# Shaping a minibinder against LarB

The surface at issue belongs to LarB, a nickel pincer cofactor biosynthesis protein from Methanopyri. It is a stretch of helices and loops, with a histidine and two arginines toward one end, a largely nonpolar middle, and leucines, small residues and polar groups at the other end.

The target sequence: MVMAEGKTPEQVSEALEALLRSEGIAIASRVDPELLDDLEIPEDADVEYDEAGRVLVLKDPEYEPPYRGGRVGAVAAGTSDLPYLSECATVLEALGIEVHTEIDVGVAGPHRLLAAVRRLRKFRPHAVVAAAGMDGTMPVALNAMLDVPVIGLPTPVGYGLGGSGEAALLGMLQSCSPGLVVVNVANGIGAAAAAVKIVRVCLEGEKPSKKPRNSRR

We started from this helical, 93-residue minibinder: GNPYFSPQDAAYIASLKDPAEYFEDIDLLQRVIAGLEGERDGLIRLVRENEGDKGNRAAQHKVALPRQLIVRTEEDIMELKVFLQRVQEAYNS

This is the structural model for those sequences.
């Protein structure tokens, strides 16, 4: 993973090529379109660019995503949260995880929240990433309604004290909703990393056992 | 006109068809309300524990944000309670 902020195009290009050669996949975050135009990308790499999330993904053509069968719900309280959720979702998809997205899901529209939960339950996610700014109440609500891990992603979206993401972060952290985990403001990559760890554990538990399991009743 | 209950909320409730849908929604709403009441209570405790020195600018800065969050969380709780009441009324009709 390469964080492009504060690096020259040459530094980012060198890091991406090194990762691509060693891992078969290279991901850079905070890649604006202007930086993308200045990057030296290996011609033999498969290239995916998420402009909204500012994520660049390079893959060897023979790269096999390690988490096929993984399922993650990605929920945004409002459309302004989408860039941060997209950063997370793009990383997850690059690793073979299926992402189900719900947008405009906040407690101020209870009908939307309930409908989204019904669709999420049918999707049967291993984990859910919930991006919210303002007061951060949607991830608290989802955590109360869902039986799978919910990762709160505070966003710097809103007005007044909410615009820095501090209100969303504080609201999520002060919640009495057991099981809600929270990453730092705008940390879509951190949310993705946490979700990958959960998916990995779930996929390992879903593998057929070579030992008999039906010896008990 | 209830400012906590939209025409879209009403349309959603009208779309519910069987008792299982009503019970599921009632249960989910009760869980969310309890979670938000817990958040509010945690914020109230945070304010109480940090506001004791009224002349302390640092203490007053620490509680400004939690105080605003309490107000907004109370509004969310009220909206959810109104919605819950309407689902319950629809089920009992």
């Amino acid at each position: 993973m390469v964080m492009a902020e504060g690096k020259t195009p040459e530094q980012v290009s060198e890091a991406l090529e090194a990762l691509l050669r060693s891992e078969g996949i290279a991901i850079a975050s905070r890649v604006d379109p202007e930086l993308l135009d200045d990057l030296e990308i290996p011609e033999d790499a498969d290239v995916e660019y998420d402009e909204a999330g500012r994520v660049l993904v390079l893959k060897d053509p023979e790269y096999e995503p390690p988490y096929r069968g993984g399922r993650v719900g990605a929920v945004a309280a409002g459309t302004s949260d989408l860039p941060y959720l997209s950063e997370c979702a793009t990383v997850l998809e690059a690793l073979g995880i299926e992402v189900h997205t719900e947008i405009d899901v906040g407690v101020a529209g209870p009908h939307r929240l309930l409908a989204a939960v019904r669709r999420l339950r049918k999707f049967r996610p291993h984990a859910v990433v919930a991006a919210a700014g303002m007061d951060g109440t949607m991830p608290v609500a989802l955590n109360a309604m869902l039986d799978v891990p919910v990762i709160g992603l505070p966003t710097p979206v809103g007005y007044g004290l909410g615009g820095s993401g501090e209100a969303a972060l504080l609201g999520m952290l002060q919640s009495c909703s057991p099981g809600l985990v929270v990453v730092n403001v705008a940390n879509g990559i951190g949310a993705a990393a946490a979700a990958v760890k959960i998916v990995r554990v779930c996929l390992e538990g879903e593998k057929p056992s070579k030992k008999p399991r039906n010896s008990r009743r | 006109g209830n400012p906590y209950f939209s025409p879209q909320d009403a349309a959603y409730i009208a779309s519910l068809k069987d008792p299982a849908e009503y019970f599921e929604d009632i249960d989910l709403l009760q869980r969310v309300i309890a979670g938000l009441e817990g958040e509010r209570d945690g914020l109230i405790r945070l304010v109480r524990e940090n506001e004791g020195d009224k002349g302390n600018r640092a203490a007053q800065h620490k509680v400004a944000l939690p105080r605003q969050l309490i107000v907004r969380t109370e509004e969310d709780i009220m909206e959810l309670k109104v919605f819950l009441q309407r689902v319950q009324e629809a089920y009992n009709s």

Every structure and binding outcome here was computed, and none was measured. Each candidate was made from the best design so far, the template, and compared with it. All residues we mention with numbers above 100 are the target's; the rest are the binder's.

## The middle of the interface

The first candidate carried R31F, in the binder's second helix, and predicted affinity decreased sharply. Arginine had rested against the target's A144, close to the like charge of R121. With phenylalanine, the binder could not be placed reliably, so there were no new contacts to explain the loss. We kept the template.

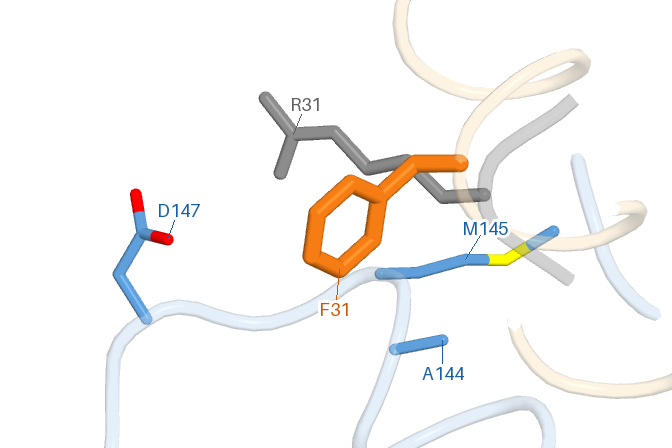
R31F is laid onto the earlier design's pose near A144, M145 and D147, with the old side chain gray, the new one orange and target residues blue. Dashes in these pictures mark polar contacts in a single prediction; the description keeps to bonds found in a majority of the models.

D76A, in the third helix, decreased predicted affinity. Aspartate had touched the target's V107 and hydrogen-bonded to T137, while sitting near the negatively charged D135. Alanine only grazed V107, suggesting that the lost contact outweighed any relief of repulsion. The substitution was dropped.

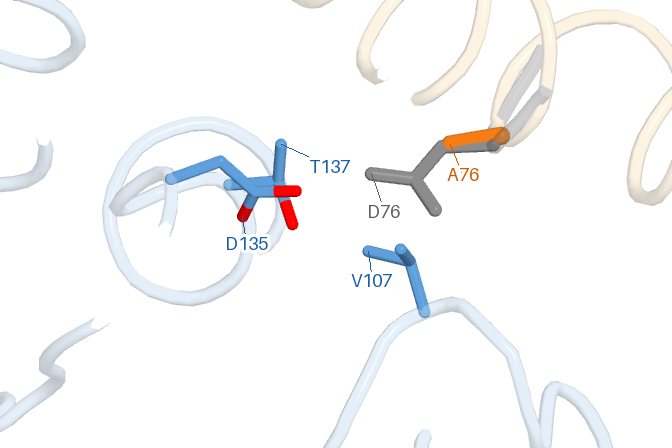
D76A is shown with target residues V107, D135 and T137.

Next came Q8I in the first helix with R72M in the third, and a large decrease in predicted affinity ruled the pair out. Position 8 lost a faint contact with the target's H111, while methionine kept arginine's contact with D135 and added M134. The binder's Y12 and E24 also lost polar bonds to R118. That may have contributed, but we could not blame either substitution alone.

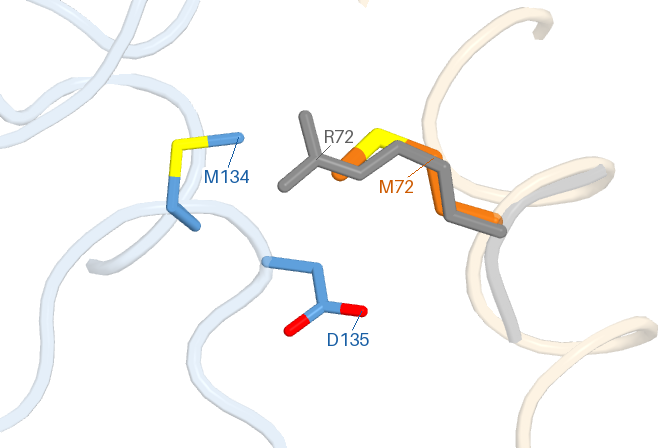
R72M appears beside target residues M134 and D135.

## Along the second and third helices

With E39L in the second helix and P66A in the third, predicted affinity increased. Glutamate had lain against the target's G171 and S175; leucine kept both and reached Q174, plausibly suiting this uncharged patch better. Alanine made less contact with L170 than proline had, but is generally more comfortable in a helix. Either could have helped, and both entered the template.

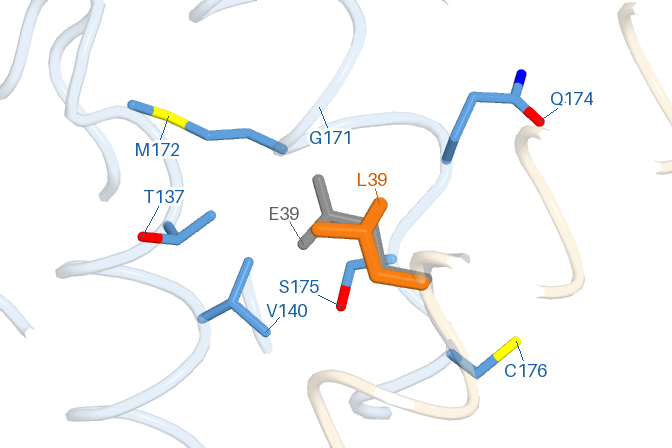
E39L is shown among target residues including V140, G171, Q174 and S175.

E79D left predicted affinity about the same. The shorter acid, on the third helix, no longer held the target's A108 and P110, so those contacts seemed dispensable. Like every candidate that merely tied, it was not carried forward.

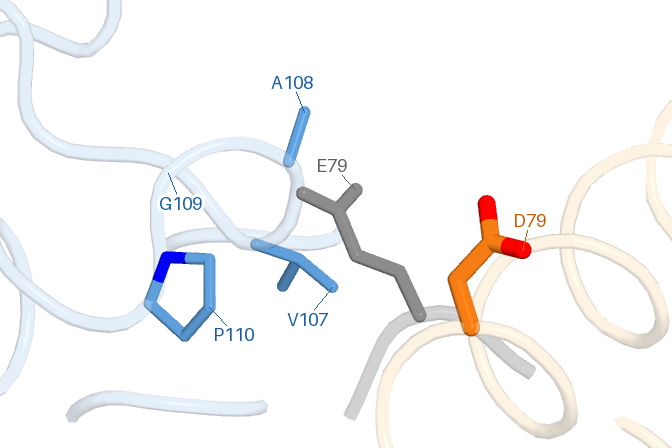
E79D faces target residues V107 through P110.

Combining L29G and D76L made no appreciable difference to predicted affinity. Glycine gave up the second helix's contact from position 29 to the target's L114. Leucine at 76 lost the hydrogen bond but lay against V107, A108 and T137. A loss and a gain may have cancelled, or both may have mattered little.

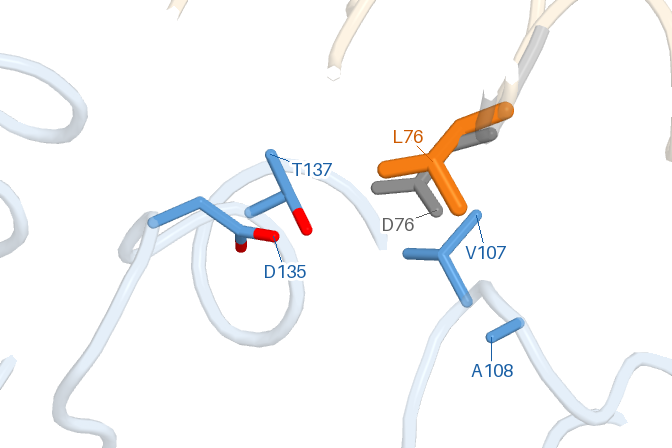
D76L is drawn with target residues V107, A108, D135 and T137.

## The two ends of the site

D25H, in the second helix, brought an increase in predicted affinity. Aspartate had touched the target's L114 and formed a salt bridge with R118. Histidine lay against both, while the binder's E21 took up a salt bridge to R118 and Y12 reached A115. Perhaps the ring covered the arginine better while neighboring acids balanced its charge. This candidate became the template.

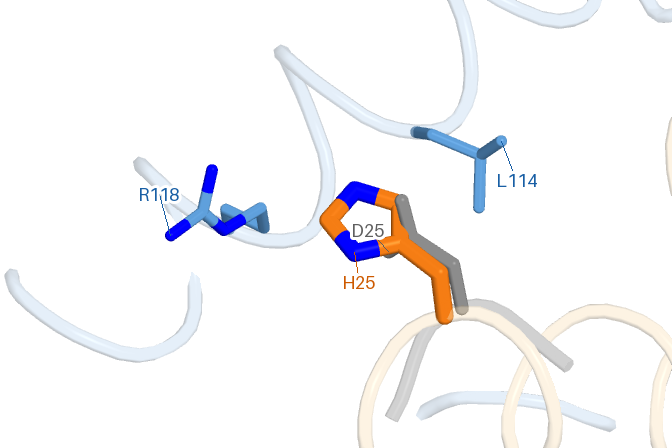
D25H sits beside target residues L114 and R118.

At the opposite end, in the third helix, L65W left predicted affinity essentially unchanged. Tryptophan kept leucine's contacts with the target's L161, A167 and L170, and exchanged E166 for G171. There was apparently room for a large ring, but no reward for it.

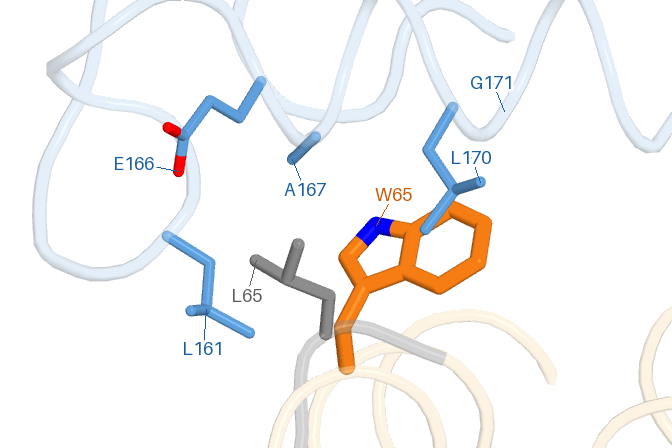
L65W is shown with target residues L161, E166, A167, L170 and G171.

With L65I and Q68R together, predicted affinity also held steady. Isoleucine retained only the target's A167 and L170, and position 68 traded a glancing contact with L161 for one with Y159. All the hydrophobic side chains tried at 65 covered A167 and L170, which may have been enough.

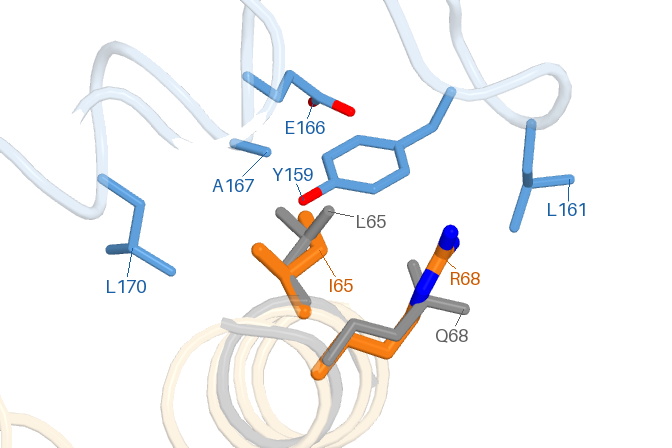
L65I and Q68R appear near target residues Y159, L161, E166, A167 and L170.

## The central patch and its borders

For V32A, in the second helix, predicted affinity increased. Alanine touched the target's A141 and M145, just as valine had. The differences lay next door, where the binder's R31 gained M145 and L36 gained T137 and A141. A smaller side chain probably let the helix settle more snugly. A32 joined the template.

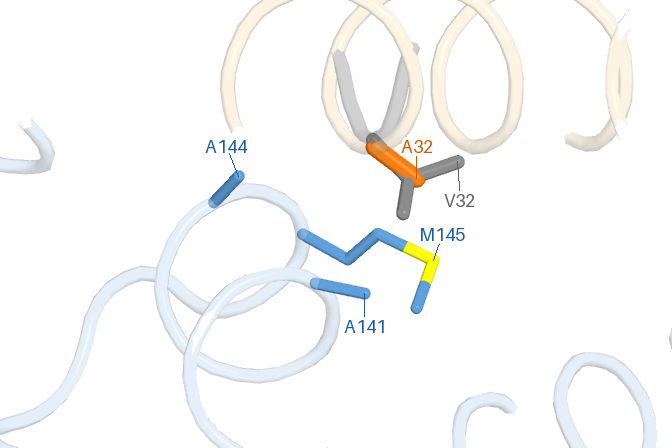
V32A faces target residues A141, A144 and M145.

D76L then returned on its own, with little effect on predicted affinity. Leucine again met the target's V107, A108 and T137, and removed the charge beside D135. Those gains may have been offset by losing the hydrogen bond and the contact between the binder's L36 and A141.

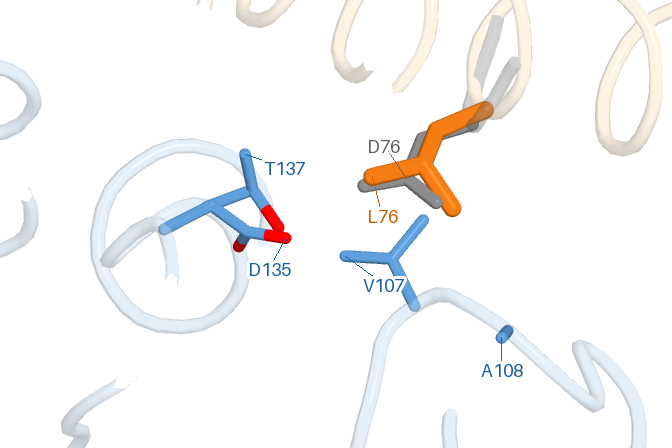
D76L lies among target residues V107, A108, D135 and T137.

With R31K, predicted affinity hardly moved. In this template, arginine touched the target's A144 and M145 and formed a salt bridge with D147. Lysine kept only A144, so the bridge seemed unnecessary. Set beside R31F, this suggested that a flexible, positive side chain suited the position better than an aromatic ring.

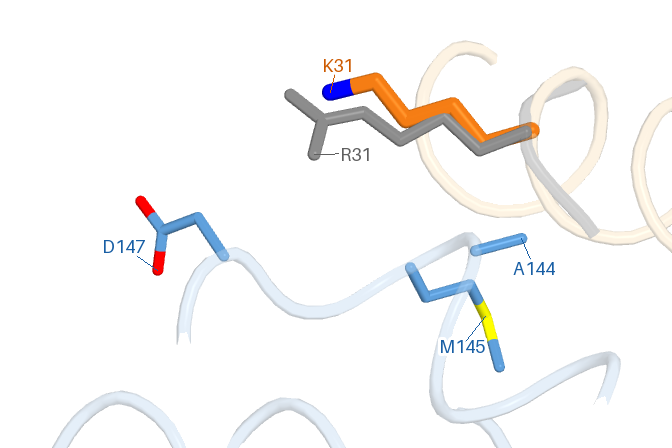
R31K is shown with target residues A144, M145 and D147.

D76T left predicted affinity level. Threonine only brushed the target's T137, without aspartate's hydrogen bond or V107 contact, so neither looked essential. Aspartate, leucine and threonine all reached T137 to some degree, whereas alanine had not, although that was thin evidence for explaining the difference.

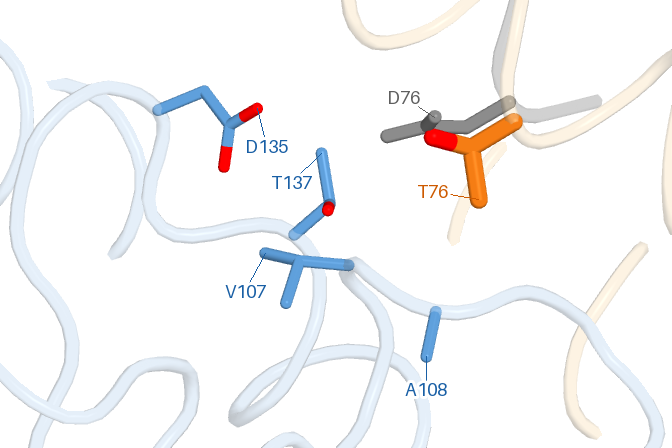
D76T is drawn near target residues V107, A108, D135 and T137.

One helical turn away, R72Y produced no real change in predicted affinity. Tyrosine exchanged arginine's contact with the target's D135 for one with M134, apparently an even trade.

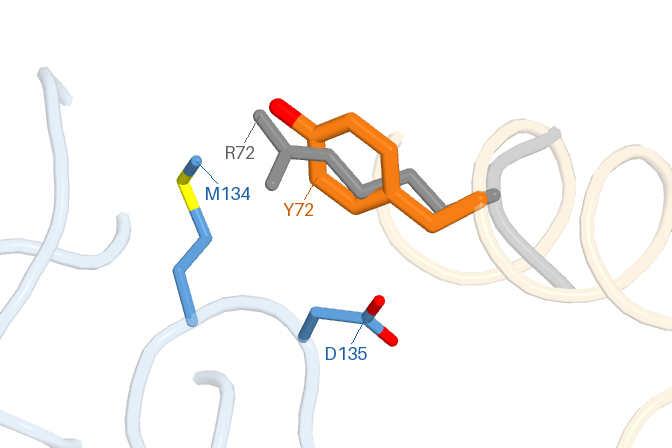
R72Y sits beside target residues M134 and D135.

R72A also left predicted affinity where it was. Alanine lost D135 and found no lasting partner, so position 72 probably contributed little. That cast suspicion on Q8I in the earlier pair, though a penalty peculiar to methionine remained possible.

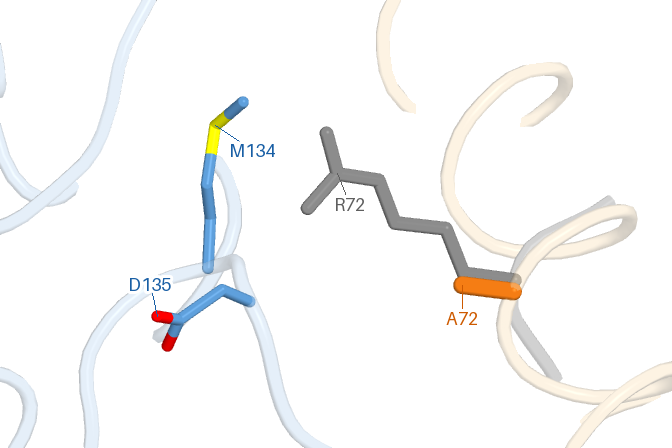
R72A faces target residues M134 and D135.

## Around the target's histidine and arginines

Pairing Q8E with L16F kept predicted affinity about the same. Glutamate lay against the target's H111, as glutamine did in this template. In the loop after the first helix, phenylalanine lost leucine's faint contact with R118, presumably too slight to matter.

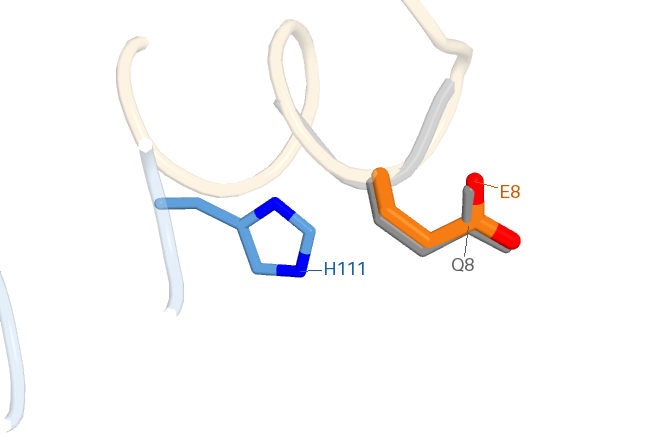
Q8E appears next to the target's H111.

When E24K and L28G were combined in the second helix, predicted affinity decreased. Glutamate had formed salt bridges with the target's R118 and R121, whereas lysine, sharing their charge, only skimmed R121. Leucine had covered L114, V117 and M145; glycine, which also tends to loosen helices, scarcely reached M145. Either loss could have been responsible, and the template stood.

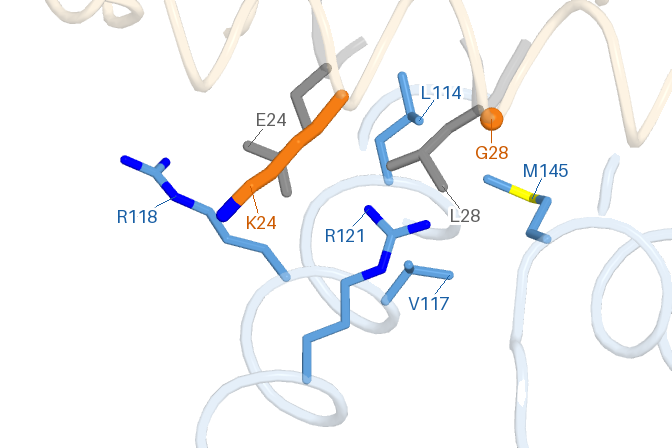
E24K and L28G are shown with target residues L114, V117, R118, R121 and M145.

## The whole interface

The best design overall was the V32A candidate, which also carried D25H, E39L and P66A: GNPYFSPQDAAYIASLKDPAEYFEHIDLLQRAIAGLEGLRDGLIRLVRENEGDKGNRAAQHKVALARQLIVRTEEDIMELKVFLQRVQEAYNS

Its predicted affinity had increased greatly over the start, and its interface was modelled with confidence.

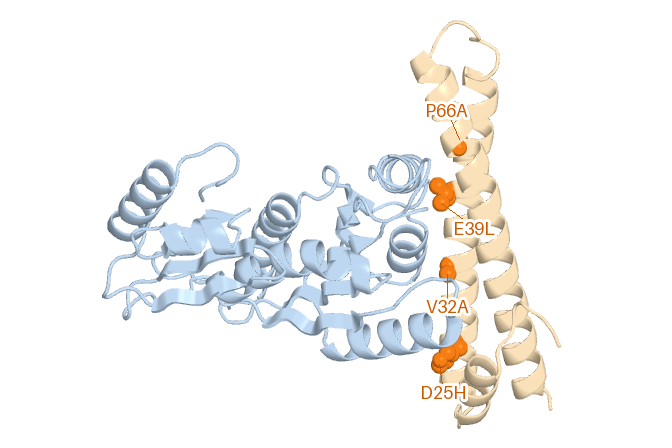
The whole final complex is shown with the target pale blue, the binder pale orange and the side chains that differ from the start as orange spheres.

So what did this surface want? The predictions favored histidine at 25 against the target's L114 and R118, with acids at 21 and 24 facing the arginines. In the middle they favored a small alanine at 32 between leucines at 28 and 36, and farther along, leucine at 39 paired with alanine at 66. Position 65 accepted several hydrophobic shapes, while 72 and 79 could give up their contacts. Y12, L69, L80 and F83 added packing but were never varied.

The predictions argued against phenylalanine at 31, alanine at 76, and Q8I combined with R72M. They also disfavored reversing the charge at 24 while stripping the nonpolar side chain from 28.